# Mutating a helical minibinder against the Doc toxin

A tyrosine on a beta strand stood out in this binding site, offering both a ring to pack against and a hydroxyl for hydrogen bonding. It belonged to the target, the death on curing protein (Doc toxin) from Desulfovibrionales.

Target sequence, possibly a single domain of the protein: MKRYALEITVHAQDDLGDIGEYIESRDGEEQAHAVLDSLLEAVHSLQSLPERGNHPPEMKRLGLTGVRELHVMSYRVLYQIAAGTVYVVAFISARRDVQAQLSERLLR

Starting minibinder, 67 residues: SEEKKKEARKILKEVEKDSKEALKAIAEAQKKSKEGSPKWAELTAAFLLTYSNYSVAEAMLLRIINQ

Backbone model:
């Protein structure tokens, strides 16, 4: 079974930090750690069979490929597979608009 | 090599500039479209793909720069 290299991009690392701070402020440190651990567990699982992830609905409706996702709790883990590496590119809330979330992070 | 790092830094600056310009243009066009419309959906997909490609390209270039 092939294992892929794993890279969490700078933007995705920033997303994890933002998620941790948000949950800590709302629900406390213990909950923040639990959520981050779940996200990271899902990310590490992508080193095996990463093609199992669905394409985002936003892209699937238009027949666009290249980006895949896993749903973990209330978050979407967005990634691409390139040259034997899984690139995790974002963590976004499943409850919010994709463009709004990513624009806030890019433009801040 | 230092030559490869210098080239990667140059490319990264160009990618950052072009990607941010494209993402801003897509976001602005999306503000002018009706949420839930076919145009809005096309712009959302374009934004997502552009953002993702930029993030991957940056990761590859930073790997070279930080060797």
């Amino acid at each position: 079974m092939k294992r892929y290299a794993l890279e969490i991009t700078v933007h995705a690392q920033d997303d994890l930090g933002d998620i941790g701070e948000y949950i800590e402020s709302r629900d406390g440190e213990e909950q923040a750690h639990a959520v981050l651990d779940s996200l990271l567990e899902a990310v590490h699982s992508l080193q095996s069979l990463p093609e199992r992830g669905n394409h985002p609905p936003e892209m699937k409706r238009l027949g666009l490929t290249g980006v895949r996702e896993l749903h973990v709790m209330s978050y979407r883990v967005l990634y691409q597979i390139a040259a034997g590496t899984v690139y995790v590119v974002a963590f976004i809330s499943a409850r919010r608009d994709v463009q709004a979330q990513l624009s806030e992070r890019l433009l801040r | 090599s230092e030559e490869k790092k210098k080239e990667a830094r140059k490319i990264l600056k160009e990618v950052e500039k072009d990607s941010k310009e494209a993402l801003k243009a897509i976001a602005e066009a999306q503000k002018k479209s009706k949420e839930g419309s076919p145009k809005w959906a096309e712009l959302t997909a374009a934004f997502l793909l552009t953002y993702s490609n930029y993030s991957v390209a940056e990761a590859m270039l930073l790997r070279i720069i930080n060797q």

The binder's second helix lay across the target's strands and neighbouring helices, while its first helix met the target around Q99 and L106. Each design was compared with its parent, the best design up to that point. All structures and effects were computed, and none was measured in an experiment.

## K39→E/S52→V

K39→E/S52→V was predicted to be beneficial and became the parent. Binder S52 had hydrogen-bonded to target Q80, whereas valine packed against target V67, Q80 and V89. Binder N53 also lost its bond to Q80, and binder A45 its packing with target M59. Position 39 made no steady contact either way, so a nonpolar side chain beside the target's valines was the likelier cause, although neither mutation was tested alone.

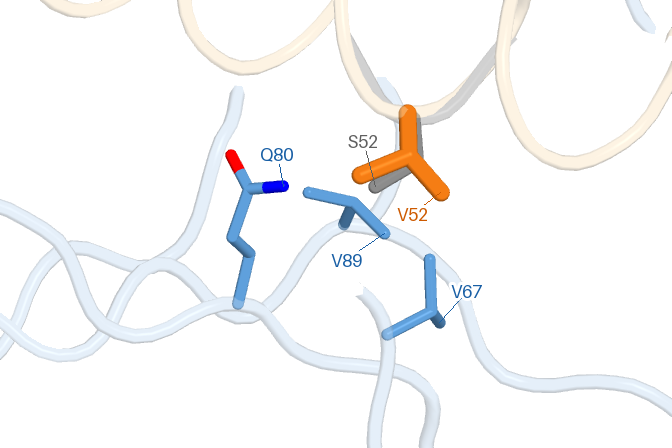
S52→V, with the old side chain in gray, the new one in orange and target V67, Q80 and V89 in blue. The close-ups each come from a single predicted structure, whose polar contacts are dashed; the text goes by what most predictions agree on, which may be fewer bonds.

## K20→R/L49→I

The prediction for K20→R/L49→I was neutral, and the parent was kept. Binder K20 had only grazed target L106, while arginine packed against it and hydrogen-bonded to its backbone. Binder F47 also reached L106, and I49 met target M59 as leucine had. Extra contacts did not automatically make a better design.

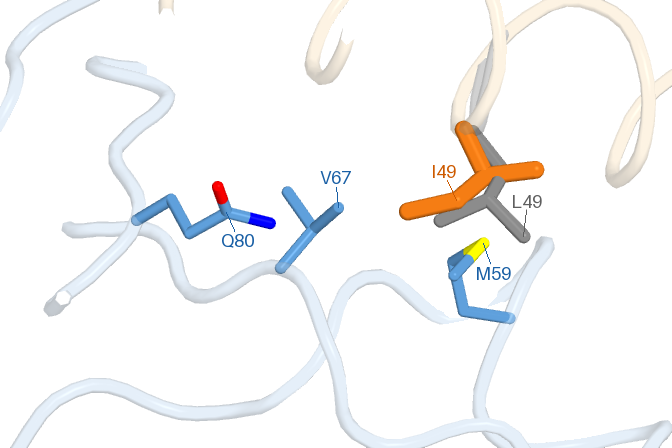
L49→I beside target M59, V67 and Q80.

## Y51→E/A59→G

Y51→E/A59→G was predicted to be severely damaging and was dropped. In the parent, binder Y51 rested on target L102 and L106, and A59 on target Y87, but the mutant could not be placed reliably. A carboxylate is a poor partner for leucines, and glycine tends to destabilize helices, so either mutation could have been responsible.

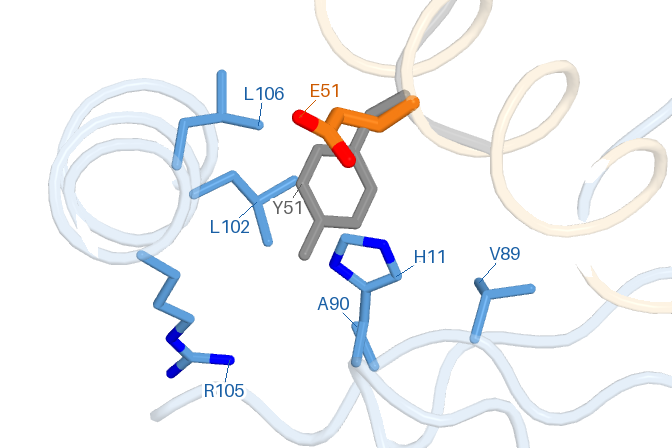
Y51→E laid onto the parent's pose, with target H11, V89, L102, R105 and L106.

## Q30→R/V52→I

Q30→R/V52→I came out level with the parent in the prediction and was not adopted. Arginine kept the glutamine's packing against target Q99, adding a hydrogen bond to it and a salt bridge to target D97. Isoleucine touched the same target residues as valine, but binder L48 lost target P56 and binder V56 lost target Q80. A gain and a loss may have cancelled.

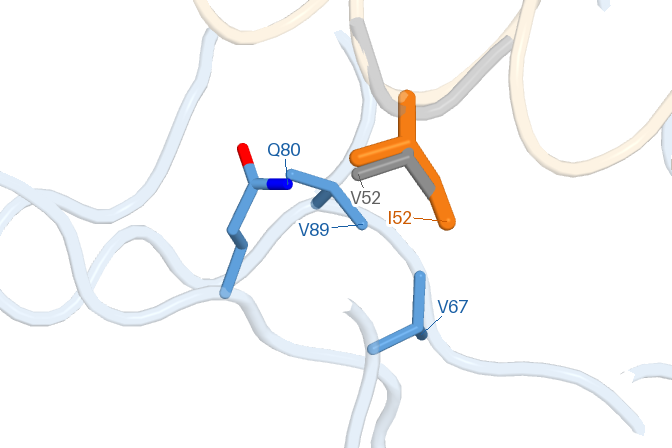
V52→I among target V67, Q80 and V89.

## Y54→N

Y54→N was expected to reduce affinity and was set aside. The binder's tyrosine had leaned on target H11, whereas the shorter asparagine found no lasting partner. Binder S55 lost its hydrogen bond to target T9, although binder N53 regained its bond to target Q80. Losing the ring's contact with the histidine was a plausible cause.

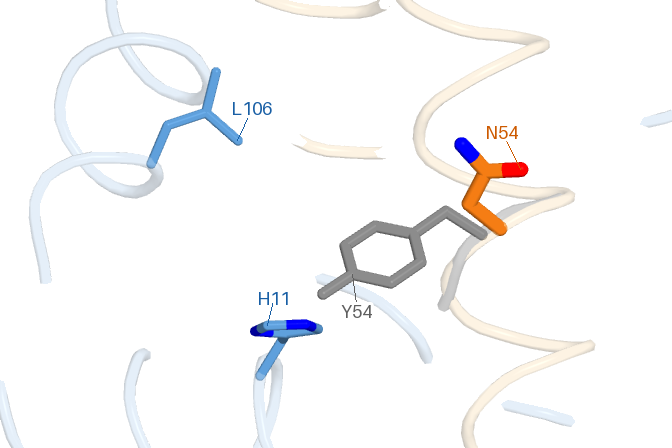
Y54→N near target H11 and L106.

## A41→L

A41→L was predicted to be tolerated, leaving the parent unchanged. Binder A41 had brushed target R61 and L62, and the longer leucine packed against R61. This position probably lay at the rim of the interface, where extra nonpolar surface counted for little.

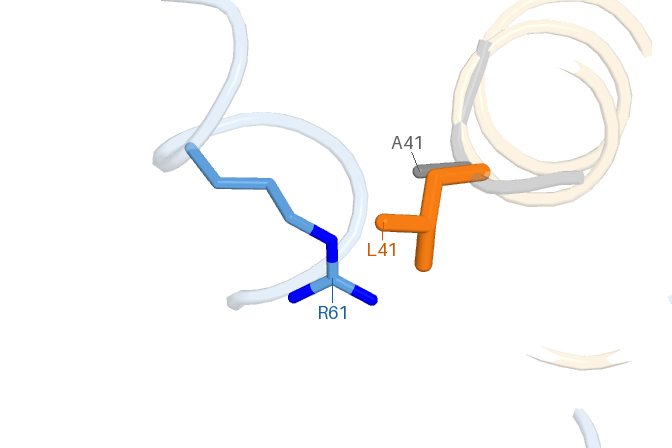
A41→L next to target R61.

## Q30→R

On its own, Q30→R came out ahead in the prediction and was carried forward. The binder's arginine again added a salt bridge to target D97 and a hydrogen bond to target Q99, while keeping the packing there. Its length and positive charge appeared well matched to the aspartate. In hindsight, V52→I had probably masked this benefit, which showed the value of separating paired mutations.

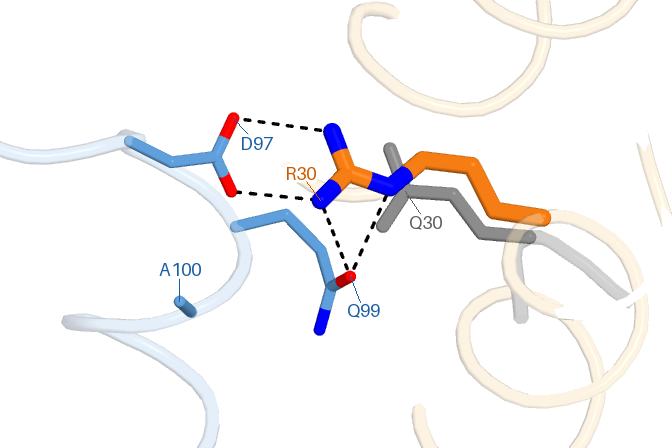
Q30→R with target D97, Q99 and A100.

## V52→N/A59→I

V52→N/A59→I gave a much poorer predicted binder than the new parent and was discarded. Asparagine kept the valine's neighbours and hydrogen-bonded to target Q80, while isoleucine reached target T9 as well as Y87. Binder S55 gained packing with T9, and binder V56 lost Q80. Burying an amide beside the target's valines may have cost more than the bond repaid, or isoleucine may have crowded the strand.

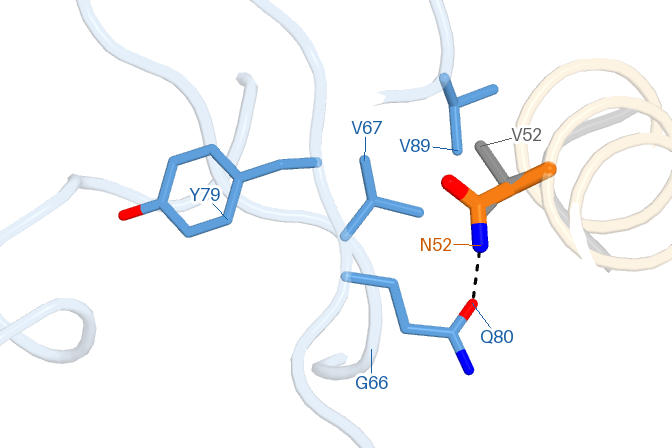
V52→N amid target G66, V67, Y79, Q80 and V89.

## F47→V

F47→V was predicted to be deleterious, so phenylalanine stayed. Its ring had spanned target Q99, L102 and S103, and valine no longer reached S103. Other contacts rearranged: binder L48 traded target P56 for target E58 and V98, and binder E42 and Y51 lost target L62 and L106, respectively. The large ring probably helped seat the binder along this target helix.

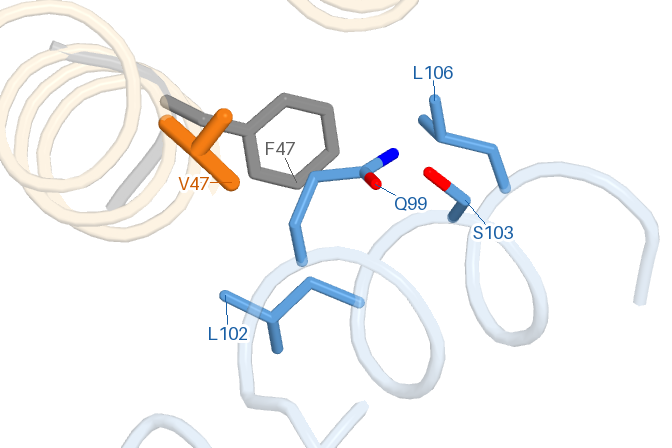
F47→V facing target Q99, L102, S103 and L106.

## A59→P

A59→P fell behind the parent in the prediction and was not kept. Proline retained the alanine's contact with target Y87 and added target E7, but the hydrogen bond from binder S55 to target T9 disappeared. Proline cannot donate the backbone hydrogen bond that a helix needs, so local distortion was a reasonable explanation.

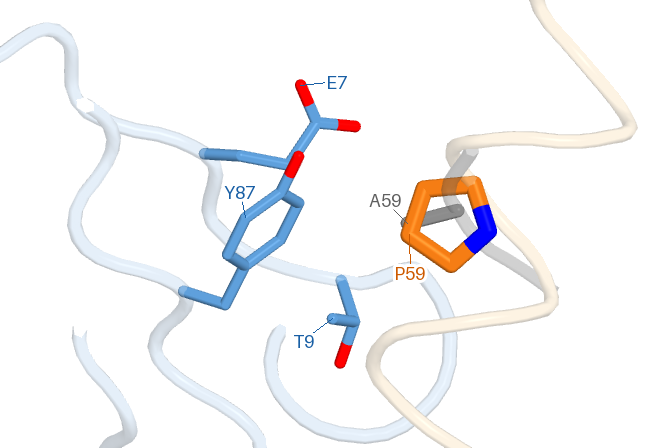
A59→P alongside target E7, T9 and Y87.

## R30→Q/R63→E

R30→Q/R63→E was expected to reduce affinity, and both arginines were retained. Reverting binder position 30 removed the salt bridge to target D97 and the hydrogen bond to target Q99. Binder R63 had made only slight contact with target E7, and glutamate put a like charge beside it. The reversion undid an earlier predicted gain, so any added cost from repulsion remained uncertain.

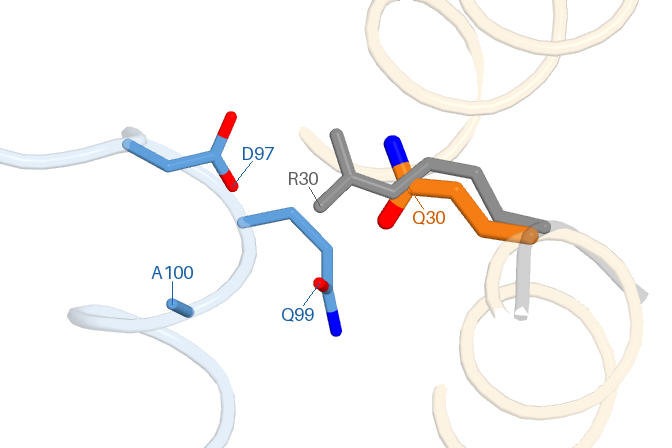
R30→Q opposite target D97, Q99 and A100.

## Y51→W

Y51→W was predicted to be neutral, and the parent stood. Tryptophan preserved the tyrosine's packing with target L102, R105 and L106, reached target H11 and hydrogen-bonded to the backbone of target V89. Meanwhile, binder S55 exchanged its bond to target T9 for packing, and binder V56 lost target Q80. The site seemed to accept a larger aromatic ring without rewarding it.

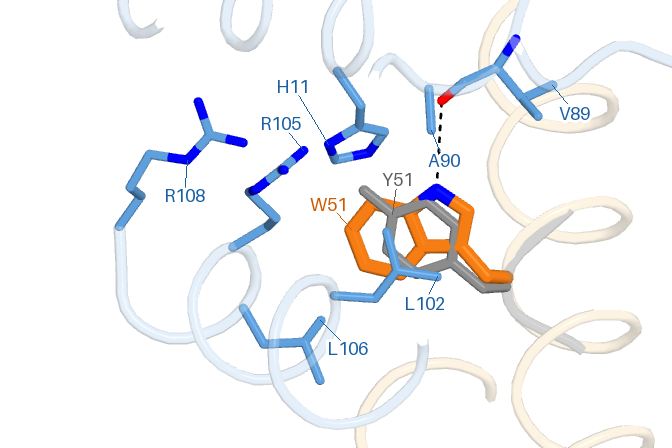
Y51→W surrounded by target H11, V89, L102, R105 and L106.

## L49→G/S55→T

The pair L49→G/S55→T was tolerated in the prediction but not adopted. Glycine gave up most of the leucine's contact with target M59. Threonine stayed against target V89 and touched target H11, without the serine's hydrogen bond to target T9. Target L106 gained binder K20 and lost binder Y51. Neither the leucine nor the T9 bond appeared essential, so losing that bond was unlikely to explain the earlier setbacks by itself.

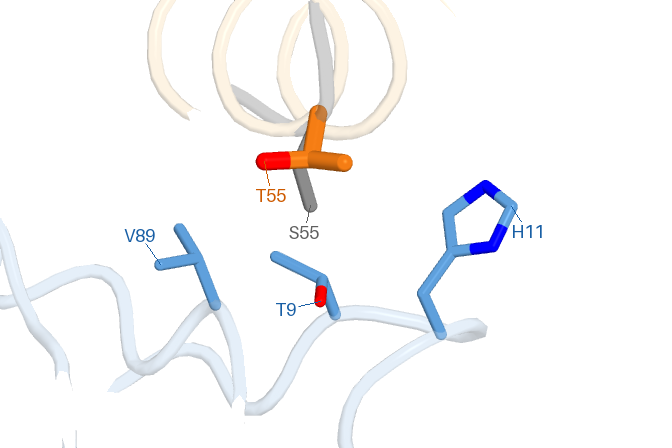
S55→T with target T9, H11 and V89.

## L49→E

L49→E made little difference to predicted affinity, and the parent remained. Glutamate lay against target M59 much as leucine had, presumably through its methylene groups. With isoleucine and glycine also accepted in paired designs, binder position 49 looked permissive.

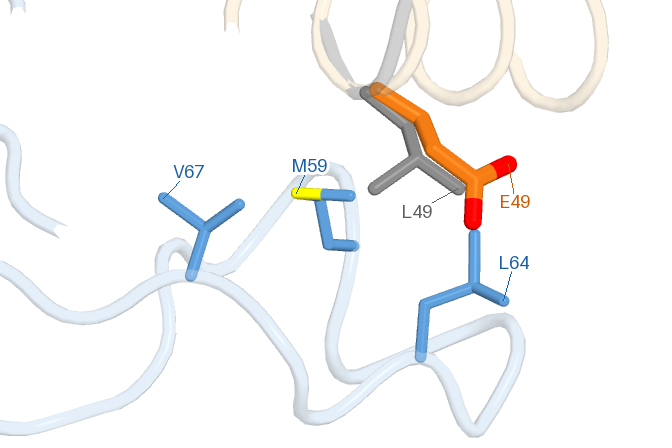
L49→E near target M59, L64 and V67.

## A27→I/T44→Q

A27→I/T44→Q came out behind in the prediction and was dropped. Binder A27 had skimmed target Q99 and S103, and isoleucine packed against S103. Glutamine kept the threonine's contact with target E58, adding target V98 and a hydrogen bond to target D97. These contacts did not explain the decline, and neither mutation could be singled out.

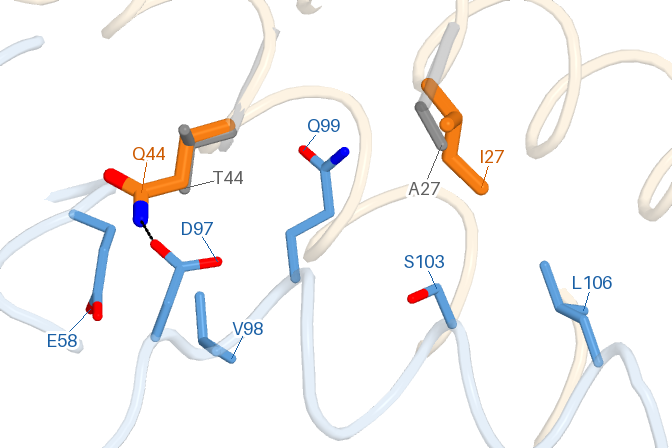
A27→I and T44→Q with target E58, D97, V98, Q99 and S103.

## Y51→I

Y51→I was predicted to be strongly deleterious, so tyrosine was kept. Isoleucine still met target L102 and R105 but no longer L106. Binder S55 switched its hydrogen bond from target T9 to R105, and binder K20 bonded to the backbone of target R108. Since tryptophan had been tolerated, position 51 seemed to need a broad aromatic ring, with hydrophobicity alone falling short.

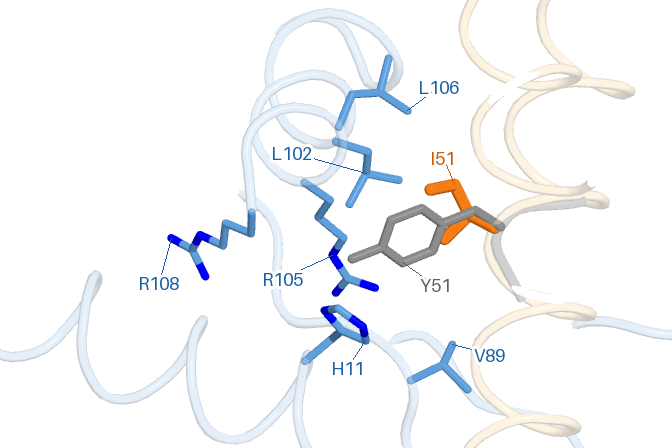
Y51→I among target H11, V89, L102, R105, L106 and R108.

## N53→Y

N53→Y was expected to reduce affinity sharply and was rejected. Binder N53 had been in marginal contact with target Q80, whereas tyrosine packed against target V98 in a shifted pose, and binder V56 lost Q80. The bulky ring may not have fitted the original arrangement. A residue with little contact was therefore not necessarily free to grow.

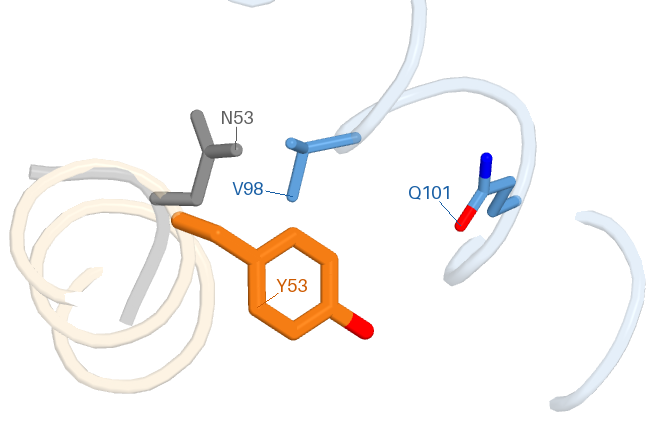
N53→Y with target V98 and Q101, the old binder laid onto the new pose.

## F47→H/N53→Y

F47→H/N53→Y finished far behind the parent in the prediction and was discarded. Binder F47 had covered target Q99, L102 and S103, with N53 just reaching target Q80, but the mutant yielded no dependable model of the complex. N53→Y alone had been very damaging in the prediction, so the effect of the more polar histidine could not be judged.

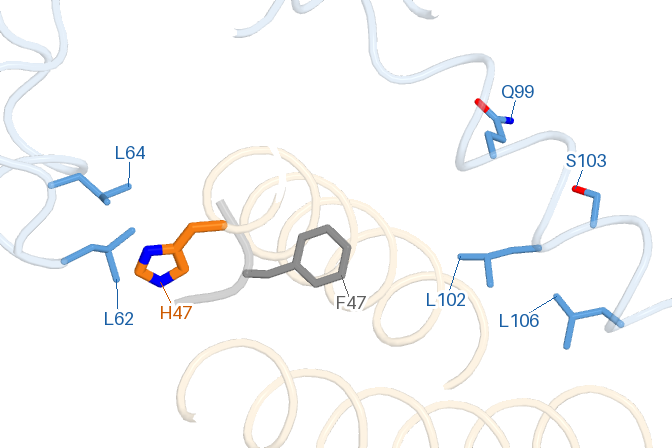
F47→H with target L62, L64, Q99, L102, S103 and L106.

## A45→V

A45→V was predicted to be neutral and was not carried forward. Binder A45 had lightly touched target E58, M59, L62 and L64, and valine packed against all of them. Its weaker preference for helices may have offset the closer fit.

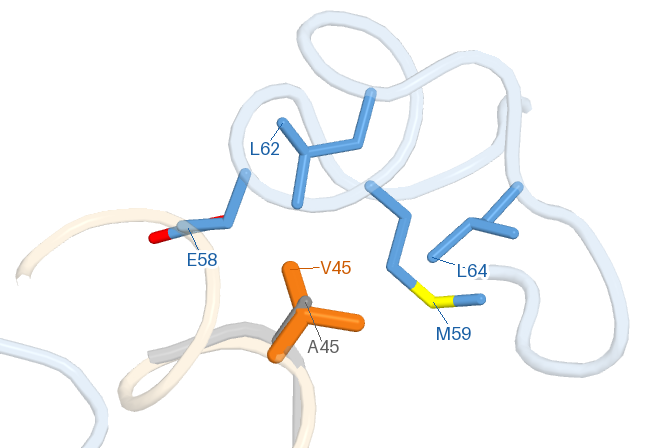
A45→V against target E58, M59, L62 and L64.

## The final design and what the predictions favored

The best design overall carried Q30→R/K39→E/S52→V. It was a far better predicted binder than the starting design, and its interface was modelled with confidence.

Final sequence: SEEKKKEARKILKEVEKDSKEALKAIAEARKKSKEGSPEWAELTAAFLLTYVNYSVAEAMLLRIINQ

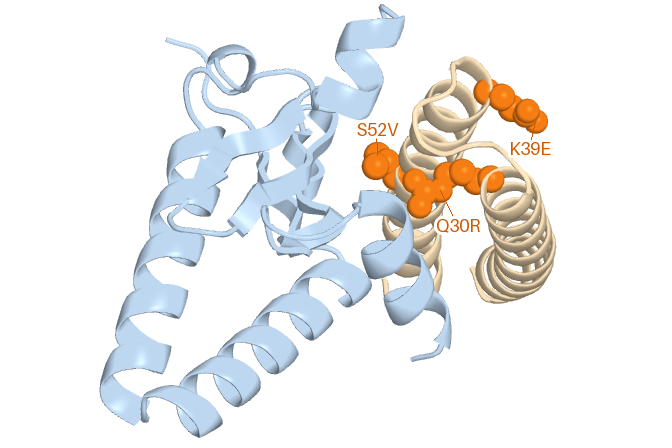
The final complex, with the target in pale blue, the binder in pale orange and the side chains that differ from the start as orange spheres.

The predictions favored large aromatic side chains against the target helix running through Q99, L102 and L106: phenylalanine at binder position 47, and tyrosine or tryptophan at 51. Tyrosine was also preferred to asparagine at 54, near target H11. A compact nonpolar valine at 52 appeared to suit the patch formed by target V67, Q80 and V89. Arginine at 30, paired with target D97 and Q99, gave the only predicted gain traced to a single mutation.

Around this core, binder L48 rested on target P56 and M59, binder E58 hydrogen-bonded to target H11, and binder V56, A59 and M60 gathered on target Y87. Of these, only A59 was varied, and every design that replaced it fared worse. Binder positions 41, 45 and 49 accepted substitutions without predicted benefit, as did 20 and 55 within pairs.

The predictions argued against trading the rings at binder positions 47, 51 and 54 for smaller side chains, and against tyrosine at 53 or proline at 59. Less certainly, because the mutations came in pairs, they disfavored a polar residue at 52, an acid facing target E7, and enlarging positions 27 and 44 together.